The target is a DUF4279 domain-containing protein from unclassified Elusimicrobiota.

Target sequence: MLGRENITVRLKITSSTLTAADIEARLGMKPDESWKLGDKTGVFGAIEKAHCYALVSTPMPTASLDEHVQSILRRAAPVAAKIGEFAAQAKIQMICTIQRKTLPPISLGRDDVRWLGVMGAQLDVEVTLMPDPAREALRGGGAAGDPAKKPPTTGF

Starting binder: MTLRIRIFPPADPDGDPLTVIVERLGDAETVRLVIDFGADGRVVPAPSLDVRVSPSPDRFTVTVRLRPPRR

A model of the two together, with the target as the first chain:
Amino acid sequence: MLGRENITVRLKITSSTLTAADIEARLGMKPDESWKLGDKTGVFGAIEKAHCYALVSTPMPTASLDEHVQSILRRAAPVAAKIGEFAAQAKIQMICTIQRKTLPPISLGRDDVRWLGVMGAQLDVEVTLMPDPAREALRGGGAAGDPAKKPPTTGF
Amino acid sequence: MTLRIRIFPPADPDGDPLTVIVERLGDAETVRLVIDFGADGRVVPAPSLDVRVSPSPDRFTVTVRLRPPRR
């Protein structure tokens, strides 16, 4: 398995009342991803509980968090105030998903914070630690033979 | 293991501080921080997390480390 670091950043606007088409019309900007309330979320039968309009960062998954965040902010800045107008009817989040062997520092500039504030967005960073082979070898001495070496689910 | 770091910027970052919540998923442990740009850096003690904030006039950094198991 590649020990690659994976970073994905999305700016999501979710609402029980505003559709992605409503948001697109107001912003003049097509979403990179969208769905409707009631859509299925894959093979497990879960159903989307809100409409969603999303922009997805364009850098390679191995690029830095800052590069991913800047790619979104550059696209959103011209319409940031319009995005903020949705805050009464929608939840606005920048969601960063990070897979790393170690816990990376999270760093933001004042301008980044200003743009997030204009949009009414919160920033969610989720860090998932990948296995470290050296650390796993140290842990292995007391474990029973482990059928929990199951393959990763859809998320890895 | 998964950590979640949530950052709530104010609408006016020139005058208002921002709130950061650090959460270890799967445990009931959370750490809440209020950050001003230009303030002194600080370490916030918590049972299983070591959270450090390094603000400056133009940037801040949050560093999270897991505290070692009981010693």

Every structure and change in binding here is computed, not measured.

## Candidate 1

The binder substitutions are L3->A and F8->Y. In the binder's first strand, L3 rests against target L103 and pairs backbones with V127, while F8 touches target Q122. The variant looks like a far worse predicted binder than its parent, the best design so far. No reliable pose emerges; lost hydrophobic bulk at position 3 may contribute.

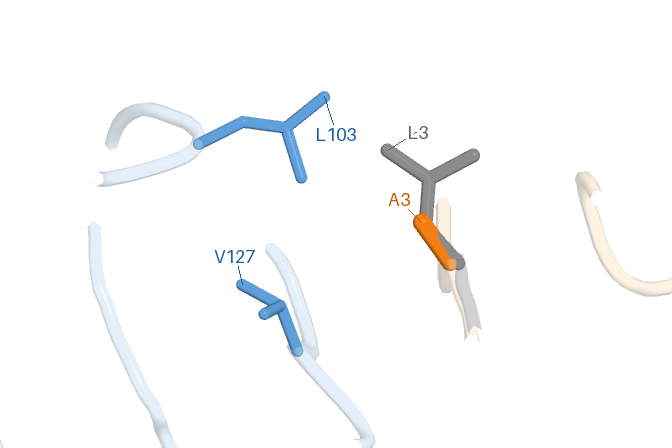
L3->A near target L103 and V127, with the old side chain gray, the new one orange and target residues blue. Each close-up shows one of several predicted models, with close polar atoms joined by dashes; the description keeps to bonds found in a majority of the models.

## Candidate 2

L3->I revisits that position, alongside F60->L in the sixth strand, where F60 contacts target S107 and L108. Once both are in the sequence, predicted affinity is higher, and this becomes the parent. I3 keeps leucine's contacts, while L60 retains only backbone pairing with target L108. Binder T2 gains a hydrogen bond to target T128, and binder R4 a salt bridge to target E126. Isoleucine's preference for strands may help, though neither substitution is isolated.

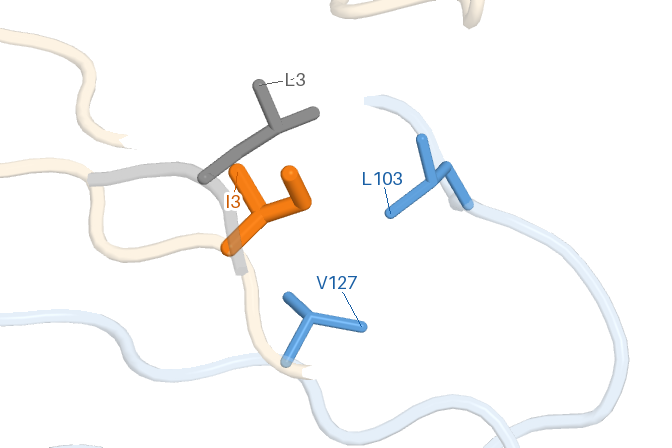
L3->I beside target L103 and V127.

## Candidate 3

M1->F and I7->V alter residues that pair backbones and make side-chain contact with target L129 and L123, respectively. The prediction classes the pair as affinity-reducing. Both keep those contacts and V7 adds target L108, but binder R59 loses some hold on target S107, and binder P9 leaves target V113. These indirect losses may matter.

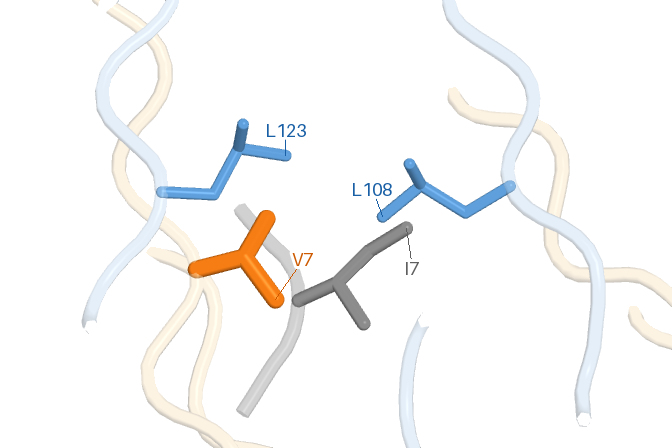
I7->V with target L108 and L123.

## Candidate 4

Consider T2->Y and P57->Y. T2 hydrogen-bonds to target T128, and the loop residue P57 grazes target R110. Together the substitutions are predicted to hurt binding badly, leaving no dependable pose. Losing threonine's hydrogen bond or proline's rigidity could be responsible.

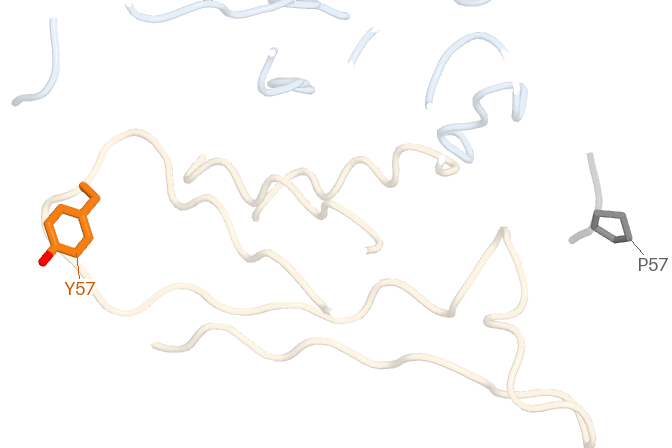
P57->Y laid onto the parent's pose, with no target residue near enough to draw.

## Candidate 5

F37->W changes a loop residue lying against R110 and V113 on a target helix. With it applied, predicted binding is enhanced, and W37 is carried forward. Its partners are unchanged, so the larger ring probably covers valine and the arginine side chain more fully.

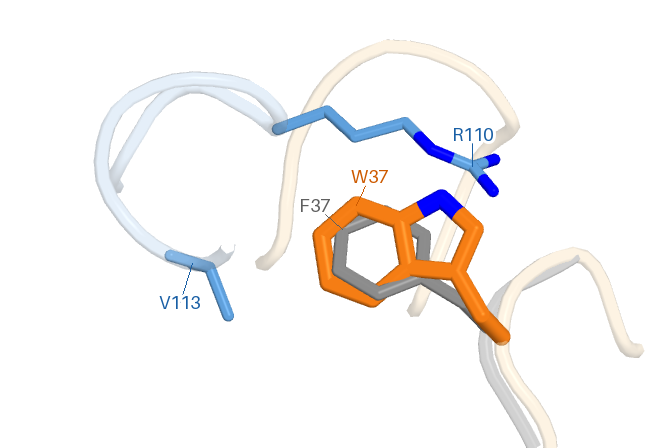
F37->W against target R110 and V113.

## Candidate 6

P10->W replaces a loop proline that brushes target G117, and L18->A shortens a second-strand residue with no steady target contact. This variant looks like a much weaker binder in the prediction. The pose changes, with W10 meeting target Q99 and T128 through P131. The substitutions may disturb the binder's own shape, so new contacts need not mean progress.

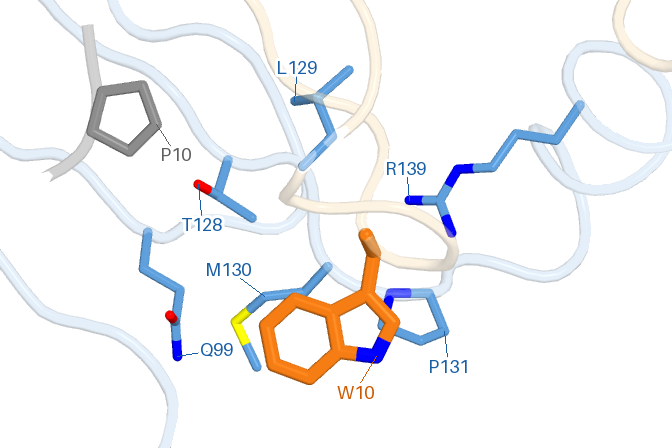
P10->W near target Q99 and T128 through P131, with the parent laid onto the candidate's pose.

## Candidate 7

R4->E reverses the charge of a first-strand residue salt-bridged to target E126. Once it is in place, expected affinity is far lower, and no credible pose remains. Glutamate would face a strand carrying target D124 and E126, making repulsion the likely cause.

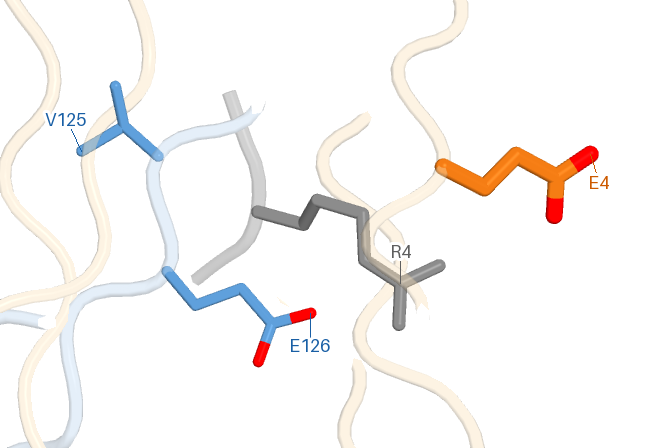
R4->E near target V125 and E126, laid onto the parent's pose.

## Candidate 8

P57->L and D58->S change the loop by target R110, which P57 skims and D58 binds backbone to backbone. The computed verdict is strongly affinity-reducing, with no trustworthy pose. Proline and aspartate often stabilize turns, so replacing them may misalign that backbone bond.

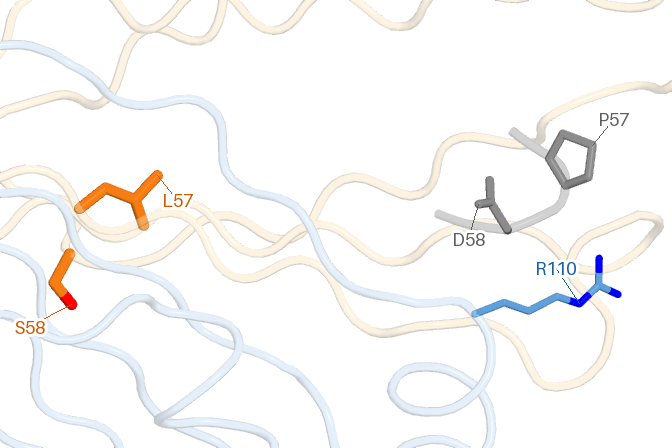
P57->L and D58->S by target R110, laid onto the parent's pose.

## Candidate 9

Take P13->T, at a loop residue resting on target R114. It makes little predicted difference to binding, and the parent stays. T13 touches target V113 and R114 and hydrogen-bonds to the latter, a gain perhaps offset by a looser loop.

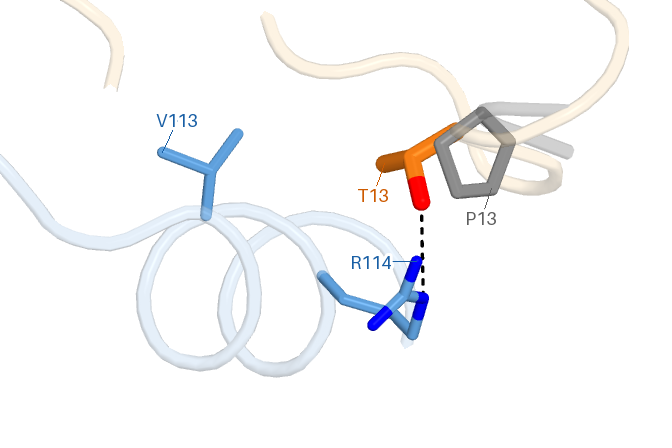
P13->T beside target V113 and R114.

## Candidate 10

R6->Y changes a residue lying against target D124, and L66->A trims a sixth-strand contact with target L103. With both applied, binding is expected to be roughly maintained, so neither is kept. Y6 still meets target D124, while A66 scarcely reaches target L103. Neither original side chain seems essential, unless the effects cancel.

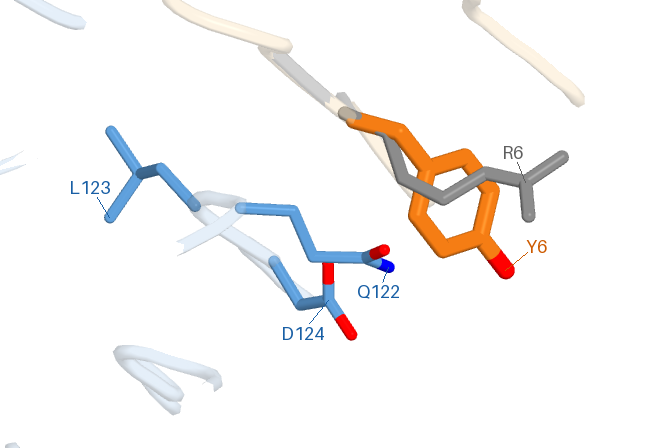
R6->Y near target Q122, L123 and D124.

## Candidate 11

This candidate combines M1->F, R6->K and L60->M, whose original residues contact target L129, D124 and L108, respectively. It looks like a far poorer predicted binder than the parent. F1 and M60 preserve their contacts, but K6 only grazes target Q122 through D124. That modest change does not readily explain the drop.

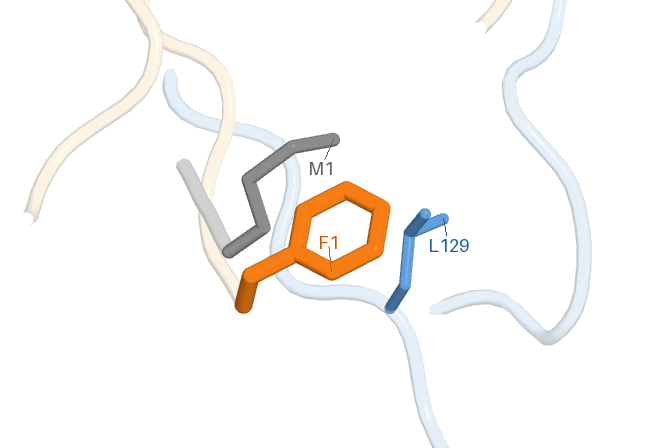
M1->F beside target L129.

## Candidate 12

I7->V now comes alone, at the residue paired with target L123. Once it is made, predicted affinity is about unchanged, and I7 stays. Valine, also branched and hydrophobic, keeps both backbone and side-chain contact. This casts suspicion on M1->F, shared by candidates 3 and 11, although candidate 3 had an earlier parent.

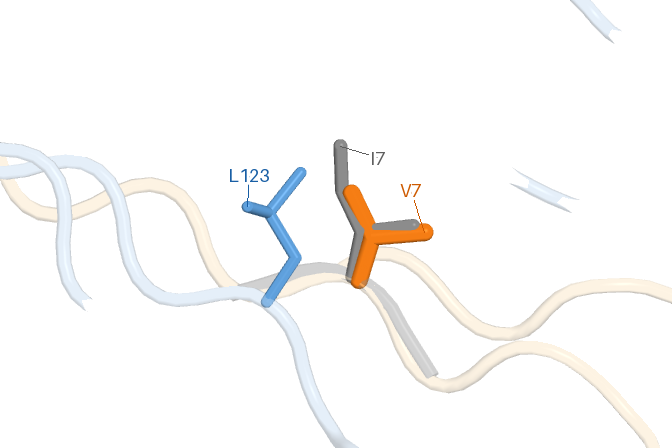
I7->V next to target L123.

## Candidate 13

I7->Q, P9->R and L66->F replace residues touching hydrophobic target side chains: L123 for I7, V113 and L116 for P9, and L103 for L66. The modelled classification is sharply affinity-reducing, without a reliable pose. Polar groups at positions 7 and 9 probably suit this oily patch poorly, though the three effects cannot be separated.

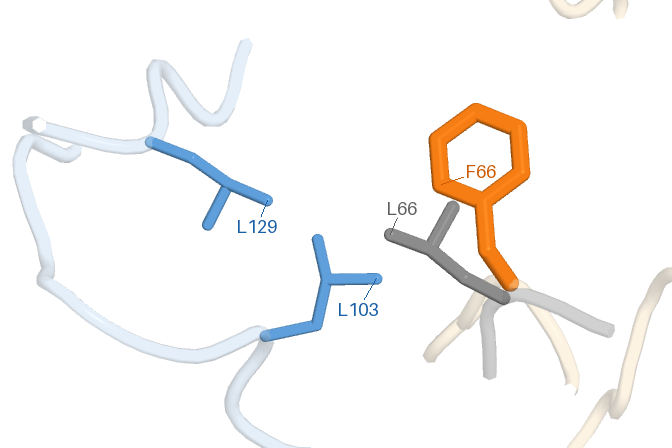
L66->F near target L103 and L129, laid onto the parent's pose.

## Candidate 14

Consider M1->V and I5->Y. M1 contacts target L129, while I5 touches target I106 and pairs backbones with V125. Predicted binding hardly changes, and the parent stands. V1 keeps methionine's contacts, and Y5 adds side-chain contact with target V125 and V127, while binder R6 slips off target D124. Gains and losses may balance.

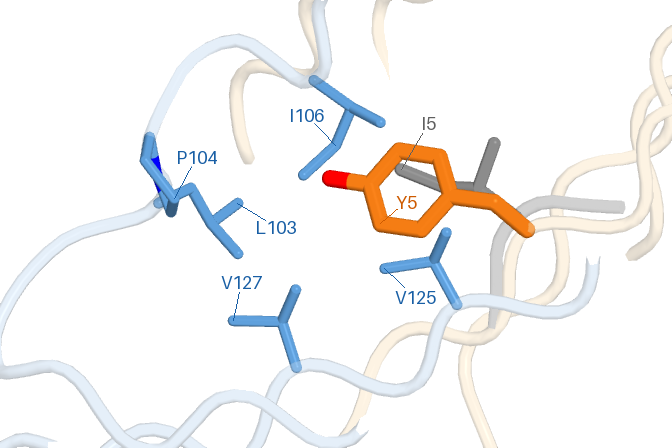
I5->Y among target L103, I106, V125 and V127.

## Candidate 15

L18->P changes a residue without steady target contact. R59->T replaces a sixth-strand arginine that salt-bridges target D66, hydrogen-bonds to S107 and lies along S107 through G109. With these applied, predicted binding is greatly reduced. P18 reaches target V113, but T59 only brushes the strand. Threonine lacks arginine's reach and charge, and proline may also distort the binder's second strand.

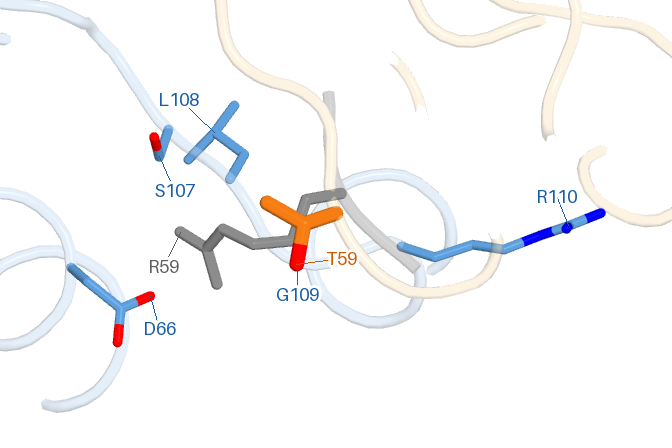
R59->T near target D66 and S107 through R110.

## Candidate 16

R59->G removes the same side chain from target D66 and S107, while R65->K changes a sixth-strand residue with no lasting target contact. The variant looks far worse than the parent in predicted binding and has no convincing pose. Since R65->K is conservative, losing R59's network is the likelier cause.

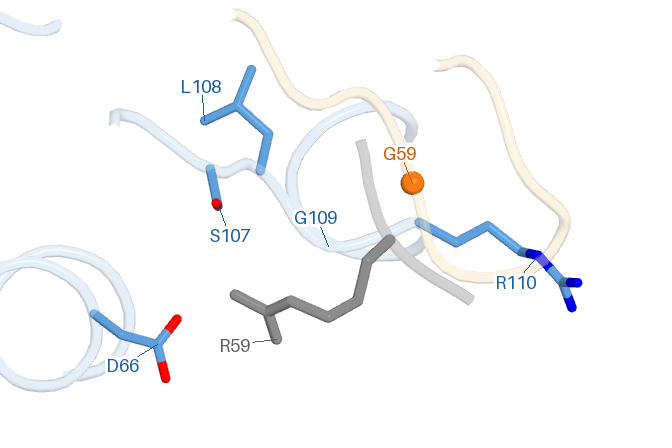
R59->G near target D66 and S107 through R110, laid onto the parent's pose.

## Candidate 17

P9->I alters the loop contact with target V113 and L116, and G41->P changes a loop residue without steady target contact. Once both are in, expected affinity is higher, making this the parent. I9 keeps the same partners, P41 gains none, and binder P13 reaches target V113. Better hydrophobic fit or a stiffer loop could explain it. Binder R4 loses its salt bridge to target E126, so that particular bond appears dispensable.

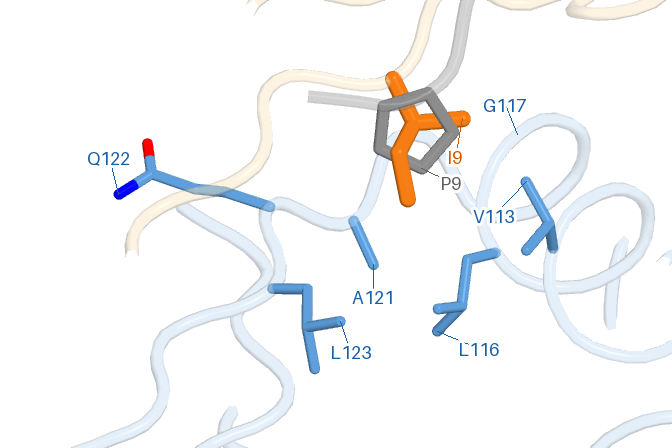
P9->I near target V113, L116 and L123.

## Candidate 18

I7->W, L60->F and L66->I change residues contacting target L123, L108 and L103, respectively. The prediction classes the trio as affinity-enhancing, and all three are carried forward. W7 spans target I106, L108 and L123, while the restored F60 and the new I66 keep their predecessors' contacts. Binder R4 now salt-bridges target D124, and binder I5 leaves target I106. Tryptophan's broader hydrophobic coverage is a plausible cause, though untested alone.

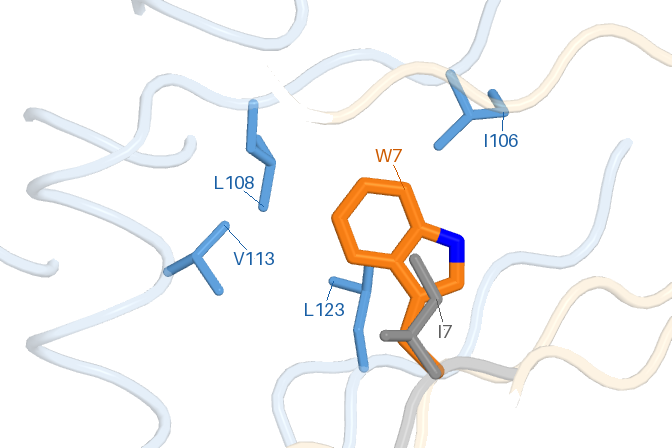
I7->W among target I106, L108, V113 and L123.

## Candidate 19

Take T2->A, R59->Y and F60->Y. T2 contacts target E126 and T128, R59 binds target D66 and S107, and F60 pairs backbones with target L108. The combination is predicted to hurt binding severely. A2 loses its hydrogen bond, and Y59 keeps only nonpolar contact with target L108 and G109. Y60 reaches target R110 and V113, but binder W37 loses the latter. The missing polar bonds probably outweigh the new contacts.

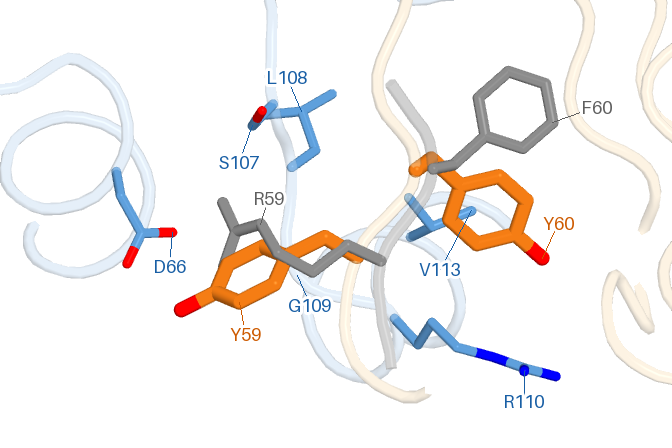
R59->Y and F60->Y near target D66, S107 through R110, and V113.

## What the target wants

The best design is candidate 18, predicted to bind far better than the start. It carries L3->I, I7->W, P9->I, F37->W, G41->P and L66->I.

Final binder: MTIRIRWFIPADPDGDPLTVIVERLGDAETVRLVIDWGADPRVVPAPSLDVRVSPSPDRFTVTVRIRPPRR

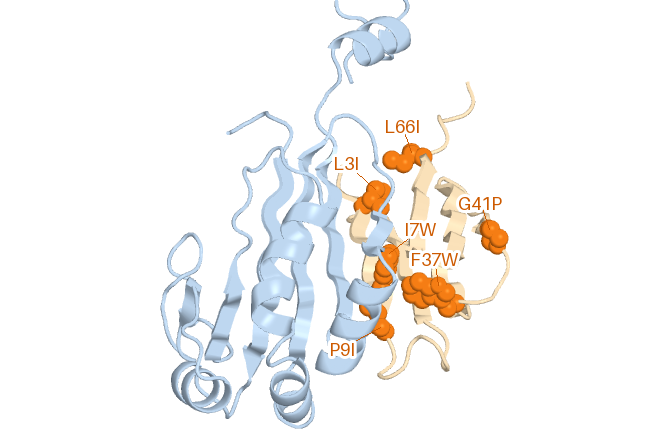
The final complex, with the target pale blue, the binder pale orange and side chains differing from the start as orange spheres.

The predictions favor backbone pairing along two target strands: binder positions 1, 3, 5 and 7 with target L129, V127, V125 and L123, and binder positions 60 and 62 with target L108 and I106.

They favor hydrophobic binder side chains around this framework: isoleucine at 3 against target L103, tryptophan at 7 across target I106, L108 and L123, isoleucine at 9 against target V113 and L116, and tryptophan at 37 against target R110 and V113. Of these, only W37 is tested alone.

Polar contacts call for binder R4 facing target D124 and E126, binder R59 reaching target D66 and S107, and probably binder T2 at target T128.

The predictions most clearly disfavor a negative charge at binder position 4. Evidence from combined substitutions also argues against replacing binder R59, altering the P57–D58 loop, or placing phenylalanine at 1, alanine at 3, or polar residues at 7 and 9.